Client: The target is the HicB-like antitoxin of toxin-antitoxin system domain-containing protein, from Gammaproteobacteria.

Target sequence: MFNYPAVASFDEESETYEITYRDFDNVHAVAYTEDDIELEASDILHAGLDEFISGKTLIPSPSPAQPGDFIVYLPVVSCLKIALHNAILETKTKKSVLARKMNLTSAQLERLVDINQSSKIDNLEQALYLLGYNISVSVYNENNS

Starting minibinder: MKLLKSENYSPEVLEILELIKKRKDSEAIELAEKFGIAIEDGDKIIFYIKDGDKKVIISFRLIKQ

In silico complex, binder last:
């Protein structure tokens, strides 16, 4: 879904880890210890995605991980908000039109695409459905094939 | 939608399966995230839920109509 490969490189001169993303030119951070790499990577990814959402630009799909990469995972709610943001842009749907179809205020709709706010997955599913996307569910156990 | 054949699920897994059967997929996802370990797999989110000695796998996929 929206889990991005990241690279951490140690800079001997500064004695820090530089964190960069294959899919984003302007998303990078510095960690001072190995233990801080994942937190700093997650924080800067969140800030970068927030810039795409507020700037109303398409968020790129994750590239395949390369050897040495680590994956930064996002909560399911955040992944669905990113998907909704891109779906609104790709379908060229006015947010006011979508809000009206859902009986939401403009502020309530803005919360659905805001990764800094909590949202019910049910509302995200309804919005995505109206834009032509369905959530498909499969259930099985390890012993069934 | 295919369902598992096993009849001896935990109460947590049974609740998730009942929600899926009733087509309350968003509620099923919320519950699976609470009880499972979420893993990505391309266009899917996969939850692994330990159920006794077995592992139940619940996957969610976003599909364009």
């Amino acid at each position: 879904m929206f889990n991005y490969p990241a690279v951490a490189s140690f800079d001997e001169e500064s004695e820090t880890y530089e964190i960069t993303y294959r899919d984003f030119d302007n998303v990078h951070a510095v960690a001072y210890t190995e233990d801080d790499i994942e937190l700093e990577a997650s924080d800067i990814l969140h800030a970068g995605l927030d810039e795409f959402i507020s700037g109303k630009t398409l968020i790129p799909s994750p590239s395949p991980a390369q050897p040495g990469d680590f994956i930064v995972y996002l909560p399911v709610v955040s992944c669905l908000k990113i998907a909704l943001h891109n779906a609104i842009l790709e379908t060229k749907t006015k947010k006011s039109v979508l809000a009206r179809k859902m009986n939401l205020t403009s502020a309530q709709l803005e919360r659905l695409v805001d990764i800094n706010q909590s949202s019910k997955i049910d509302n995200l599913e309804q919005a995505l459905y109206l834009l032509g996307y369905n959530i498909s569910v499969s259930v099985y156990n390890e012993n069934n094939s | 939608m295919k369902l598992l054949k096993s009849e001896n699920y935990s109460p947590e897994v049974l609740e998730i399966l009942e929600l899926i059967k009733k087509r309350k997929d968003s509620e099923a996802i919320e519950l699976a995230e609470k009880f499972g370990i979420a893993i990505e797999d391309g266009d899917k989110i996969i939850f692994y839920i330990k159920d006794g000695d077995k592992k139940v796998i619940i996957s969610f996929r976003l599909i364009k109509q």

Consultant: Every structure and binding effect here is a computed prediction, with no laboratory measurement behind it.

Client: Briefly, what does changing the binder's phenylalanine 60 to valine do to binding?

Consultant: It is predicted to improve it, so this mutant becomes the incumbent, the design to build on. Phe60, in strand 2, rests against target Ile135 and Val137, whereas valine only grazes the target. Binder Ile29 now reaches target Val76 and Val137, though binder Glu30 loses a hydrogen bond. The smaller side chain may let helix 2 settle against that hydrophobic surface.

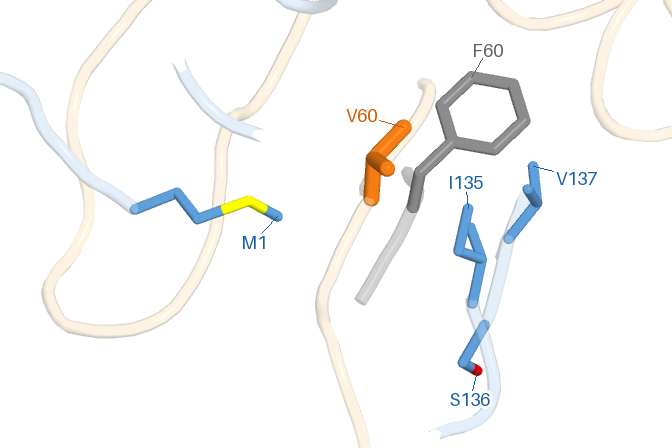
Phenylalanine 60 to valine, with the old side chain gray, the new one orange, and target Met1, Ile135, Ser136 and Val137 blue. Each close-up shows one of several predicted models, with close polar atoms joined by dashes; the text goes by what most predictions agree on, which may be fewer bonds.

Client: Summarise the consequence of isoleucine 39 to lysine with lysine 55 to arginine.

Consultant: Enhanced predicted binding, and both carry forward. Arg55, in strand 2, keeps the backbone hydrogen bond to target Glu142 and adds a salt bridge with it. Loop position 39 only brushes target Tyr73 either way. Neither substitution can be credited alone.

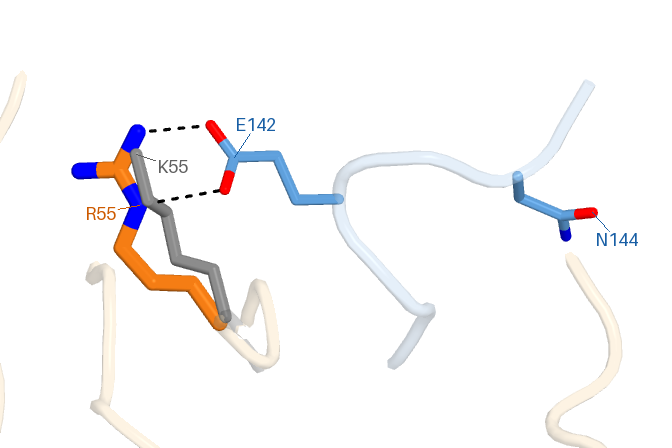
Lysine 55 to arginine, beside target Glu142 and Asn144.

Client: If I change leucine 17 to isoleucine, does binding go down?

Consultant: No, it is expected to hold steady, and the incumbent stays. This helix 1 position loses its contact with target Val139, which therefore seems dispensable.

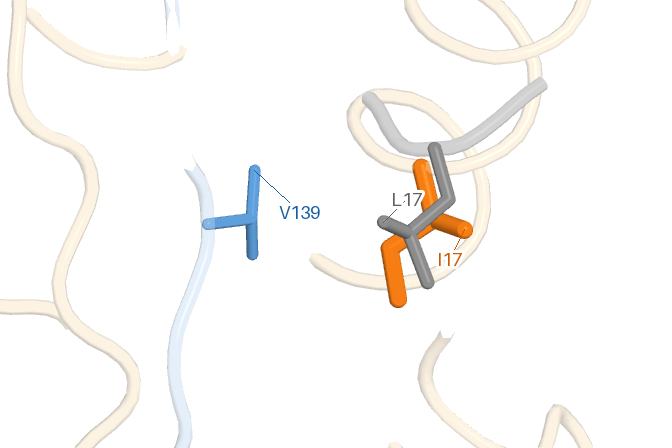
Leucine 17 to isoleucine, with target Val139.

Client: Does alanine 38 to glutamine give better affinity than the incumbent has?

Consultant: Yes, better predicted affinity, and it is kept. Both residues lie against target Tyr73 from a binder loop. Nearby, binder Glu40 trades contacts with target Met1 and Asn3 for Ile71, so the longer side chain may reseat the loop.

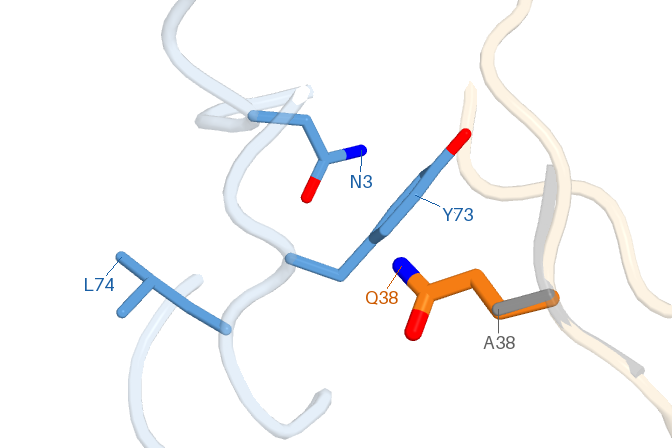
Alanine 38 to glutamine, near target Asn3, Tyr73 and Leu74.

Client: I'm worried aspartate 25 to phenylalanine might wreck binding. Should I be?

Consultant: No, modelled binding is about the same, so Asp25 stays in helix 2. The ring removes a negative charge near target Glu125 and touches Ser136 as well as Val137, but this apparently sensible chemistry brings no clear gain.

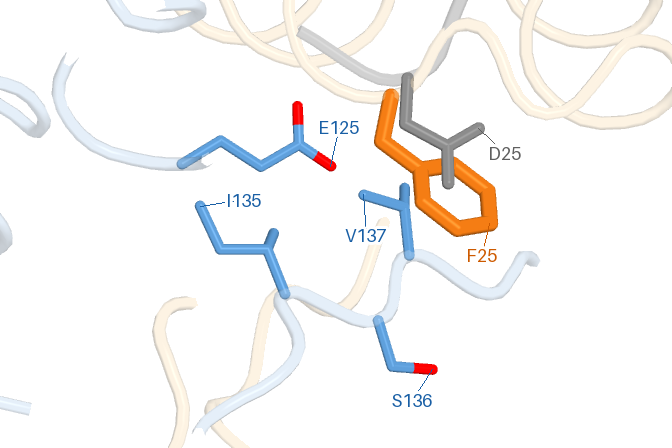
Aspartate 25 to phenylalanine, near target Glu125, Ser136 and Val137.

Client: Briefly, aspartate 43 to valine and binding?

Consultant: It is predicted to impair it severely, and is dropped. Asp43 only skims target Met1, yet with valine the binder adopts a different pose. That faint contact cannot explain the loss; perhaps aspartate supports a loop shape that a hydrophobic residue disfavors.

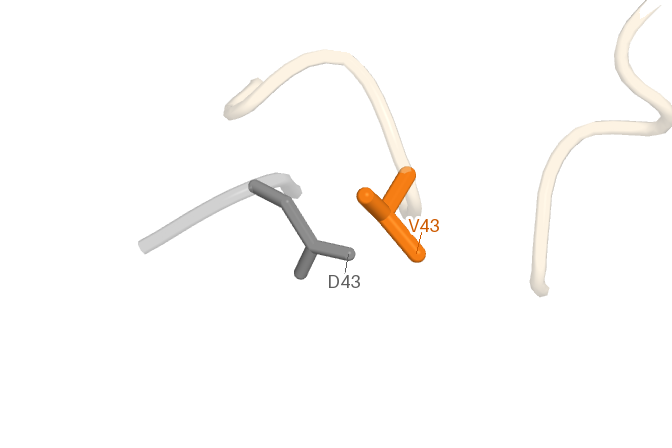
Aspartate 43 to valine, with the old binder laid onto the new pose and no target residue close enough to draw.

Client: Sum up the effect of arginine 55 to methionine.

Consultant: Essentially unaltered predicted binding, so Arg55 remains. Methionine gives up the salt bridge but lies against target Glu142 and keeps the backbone hydrogen bond. The charge pairing appears optional.

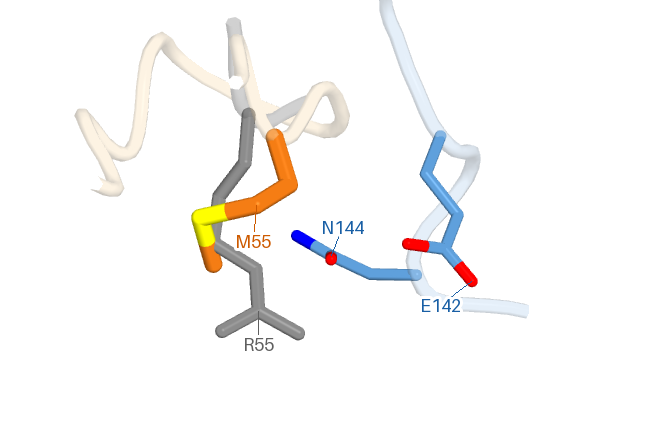
Arginine 55 to methionine, beside target Glu142 and Asn144.

Client: If I introduce glutamate 33 to tryptophan, does binding drop?

Consultant: No, computed binding holds level, and Glu33 stays. From helix 2, the ring covers target Pro75, Val76 and Val77, but glutamate's hydrogen bond to the Val76 backbone goes, and neighboring loop contacts rearrange. The gains and losses may cancel.

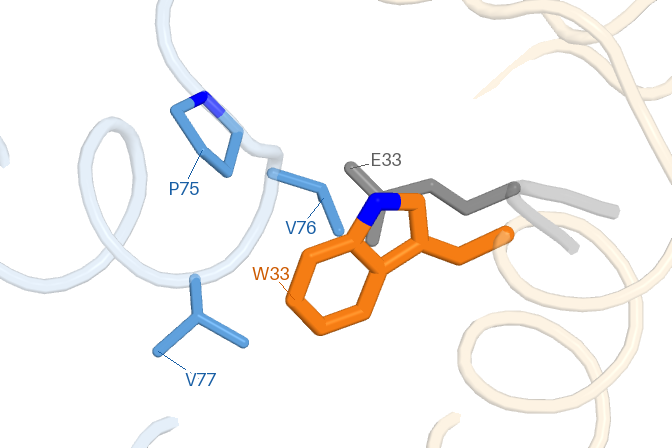
Glutamate 33 to tryptophan, with target Pro75, Val76 and Val77.

Client: Does lysine 39 to alanine beat the incumbent's affinity?

Consultant: No, predicted affinity is about equal, so Lys39 remains. Both residues hardly reach target Tyr73. Neither Lys39 nor Arg55 seems individually essential, which leaves their earlier joint gain unexplained.

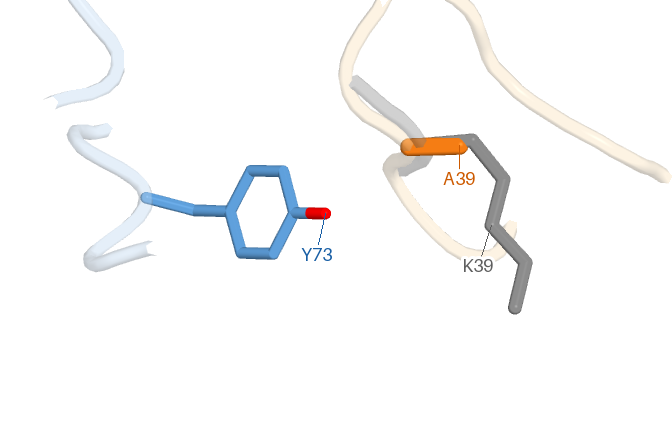
Lysine 39 to alanine, near target Tyr73.

Client: Should I worry about serine 59 to asparagine with leucine 62 to tyrosine?

Consultant: Yes, binding is predicted to worsen, and neither is kept. In the incumbent's strand 2, Ser59 pairs with the backbone of target Ser138, and Leu62 nestles against target Met1 and Ile135. The mutant sits differently, with Asn59 pairing with target His28 and Tyr62 finding no stable contact. Either substitution could be responsible.

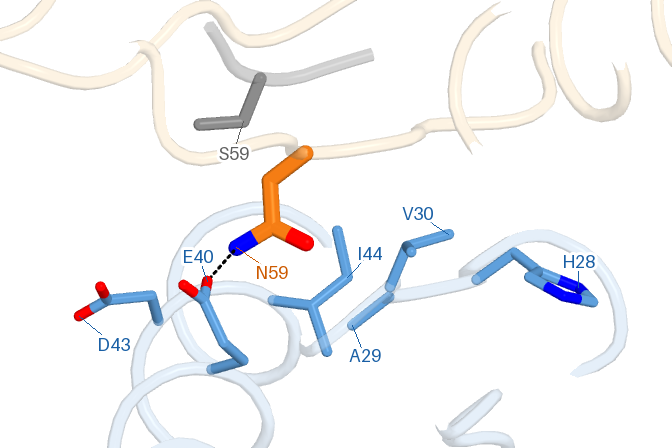
Serine 59 to asparagine, with the old binder laid onto the new pose near target His28, Ala29, Glu40 and Ile44.

Client: In short, what about leucine 62 to glutamate alone?

Consultant: It impairs predicted binding, so Leu62 stays. The contacts with target Met1 and Ile135 vanish and the pose changes again. This hydrophobic spot probably suits leucine better than a charge or, less certainly, a bulky polar ring.

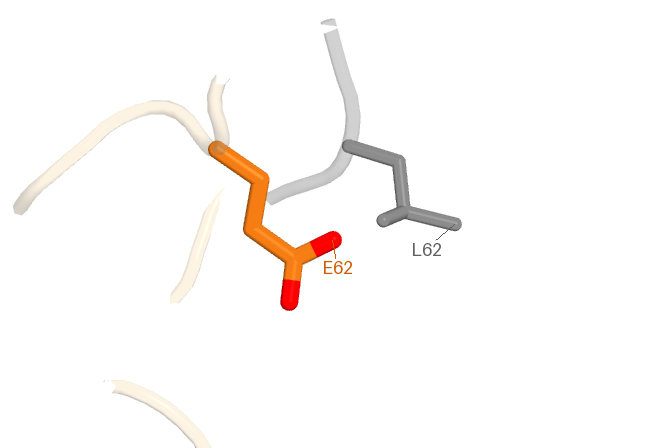
Leucine 62 to glutamate, with the old binder overlaid on the new pose and no target residue within drawing range.

Client: Summarise glutamate 30 to aspartate with aspartate 43 to leucine.

Consultant: Greatly reduced predicted binding, so both are discarded. The shorter Asp30 in helix 2 loses target Ile121, Leu43 makes no lasting contact, and the pose shifts. This echoes the valine mutant at 43, though position 30 may share the blame.

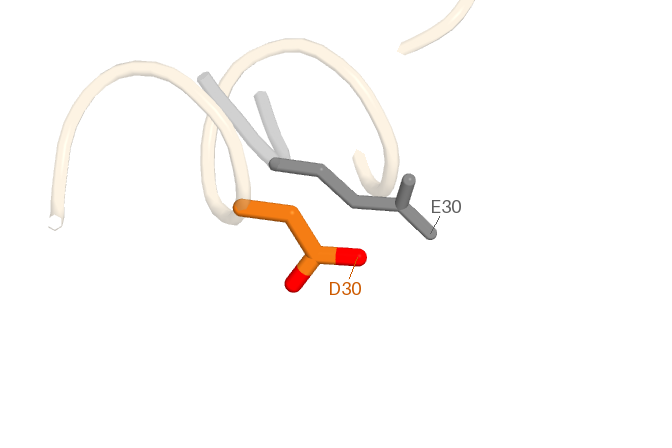
Glutamate 30 to aspartate, with the old binder overlaid on the new pose and no target residue near enough to show.

Client: If I change isoleucine 63 to valine, does binding fall?

Consultant: No, it is expected to hold, and the incumbent stands. The smaller side chain loses touch with target Ser136, but the strand's backbone bond to target Asn134 survives and may matter more.

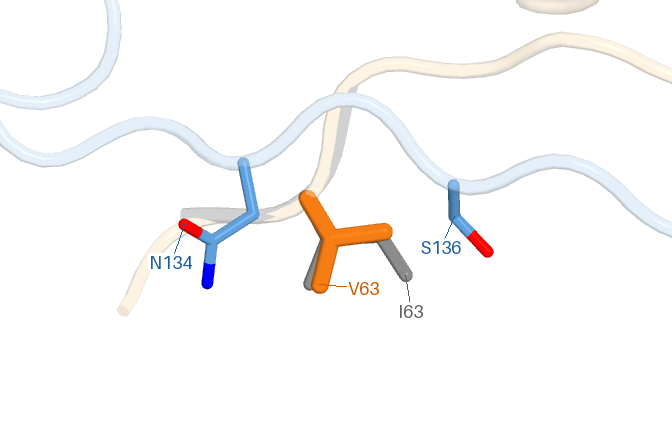
Isoleucine 63 to valine, beside target Asn134 and Ser136.

Client: Do serine 26 to tyrosine, glutamine 38 to phenylalanine and glutamine 65 to tryptophan together give better affinity?

Consultant: No, far poorer predicted affinity, and none is kept. The rings preserve the packing, but position 26 loses hydrogen bonds to target Asp122 and Glu125, and terminal position 65 loses those to target Tyr129 and Asn134. Phe38 still meets target Tyr73, while binder Glu40 loses its bond there. Lost polar bonding is a plausible cause, with no single substitution isolated.

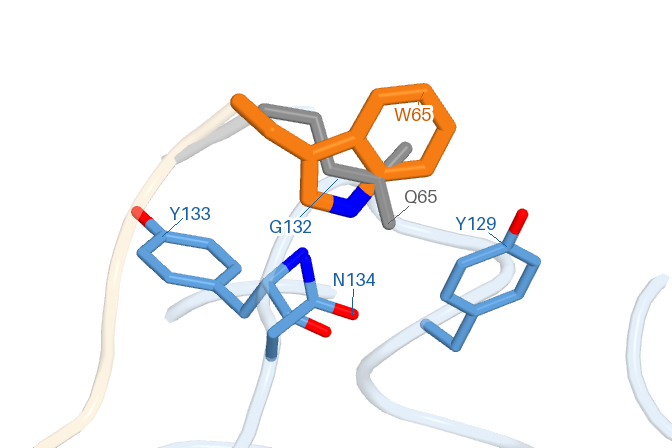
Glutamine 65 to tryptophan, with target Tyr129, Gly132, Tyr133 and Asn134.

Client: Should I worry about combining leucine 4 to isoleucine, isoleucine 45 to serine and isoleucine 58 to leucine?

Consultant: No, binding is predicted to improve, making this the incumbent. Loop residue 4 keeps target Tyr140 but releases Val139 and Asn141. In strand 1, Ser45 swaps hydrophobic packing for a hydrogen bond to the backbone of target Met1. In strand 2, Leu58 reaches target Val137 as well as Val139. The credit belongs to the set.

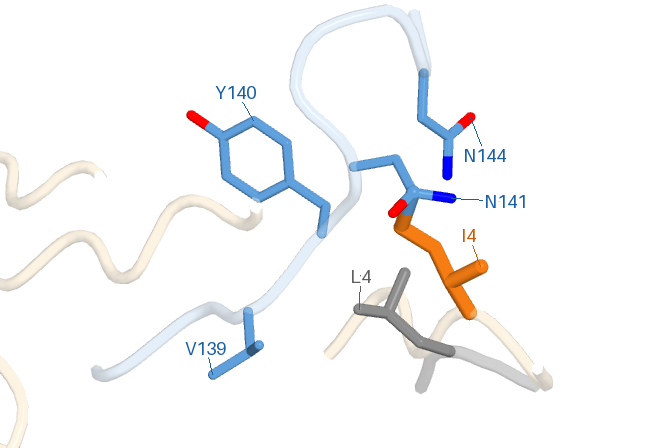
Leucine 4 to isoleucine, near target Val139, Tyr140 and Asn141.

Client: Briefly, lysine 2 to phenylalanine?

Consultant: No appreciable effect on computed binding, so Lys2 stays. Either side chain only grazes target Val139 and Tyr140 from this loop, probably too loosely for a ring to help.

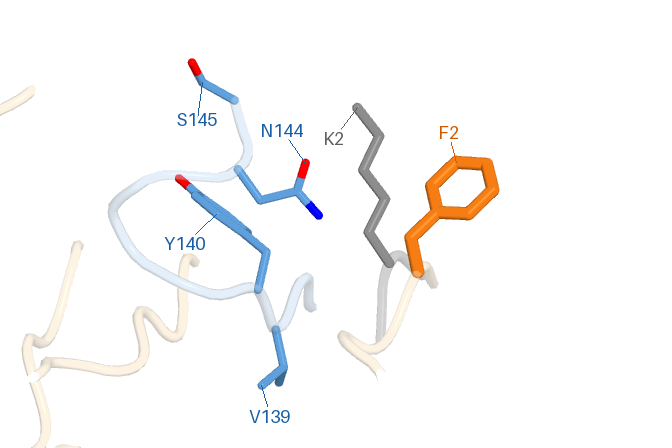
Lysine 2 to phenylalanine, near target Val139, Tyr140 and Asn144.

Client: Sum up isoleucine 20 to valine, isoleucine 29 to phenylalanine and lysine 44 to arginine together.

Consultant: Sharply reduced predicted binding, and the incumbent stands. Each position keeps its target partners: Val139 for 20, Met1 for 44, and Val76, Ile121 and Val137 for 29. However, binder Asp25, Ser26 and Glu33 all lose contacts. The bulkier Phe29 may displace helix 2, though the other substitutions could contribute.

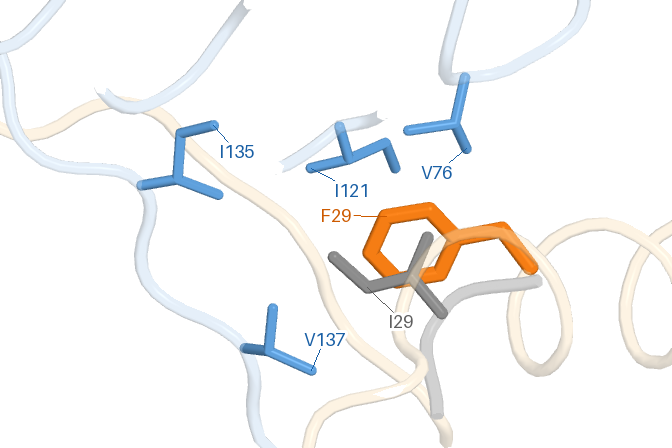
Isoleucine 29 to phenylalanine, among target Val76, Ile121, Ile135 and Val137.

Client: If I introduce glutamate 40 to aspartate, does binding go down?

Consultant: No, modelled binding holds steady, and Glu40 remains. The shorter acid keeps both the contact with target Ile71 and the backbone hydrogen bond to target Tyr73, so the extra length seems unnecessary.

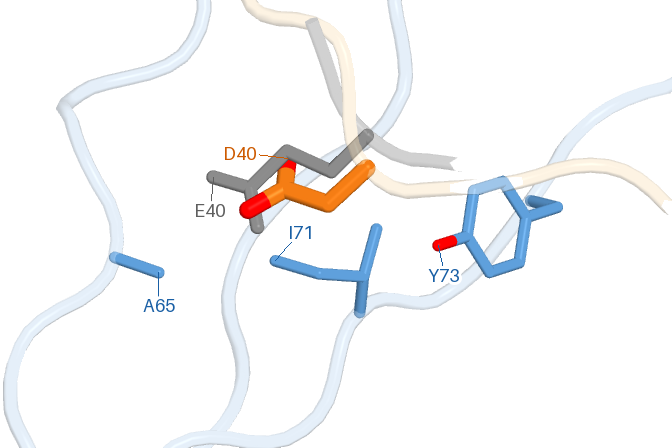
Glutamate 40 to aspartate, near target Ile71 and Tyr73.

Client: Which design comes out best overall?

Consultant: The one carrying Ile4, Gln38, Lys39, Ser45, Arg55, Leu58 and Val60. It is predicted to bind far better than the start, with a confidently modelled interface.

Final sequence: MKLIKSENYSPEVLEILELIKKRKDSEAIELAEKFGIQKEDGDKSIFYIKDGDKRVILSVRLIKQ

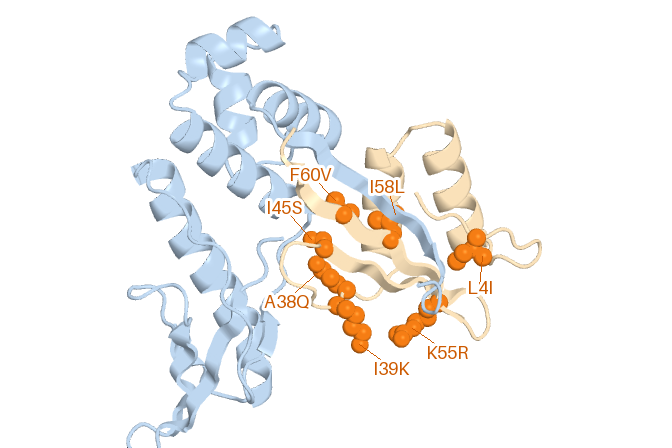
The final complex, with the target pale blue, the binder pale orange and side chains that differ from the start as orange spheres.

Client: So what does this target want from a binder?

Consultant: The predictions favor a strand whose backbone, at binder positions 55, 57, 59, 61, 63 and 65, pairs along the target from Glu142 to Gly132. Beside it, they favor moderately sized aliphatic side chains: Ile29 against target Val76, Ile121 and Val137, Leu58 against target Val137 and Val139, and Leu62 against target Met1 and Ile135, with valine preferred to phenylalanine at 60.

Around that core, they favor polar binder residues: Ser26 bonding to target Asp122, Gln38 lying against target Tyr73, and Gln65 bonding to target Tyr129 and Asn134. They argue against a hydrophobic replacement for binder Asp43 and against glutamate at 62. Aromatic rings at 26, 29, 38, 62 and 65 also look risky, although that evidence comes only from combined substitutions.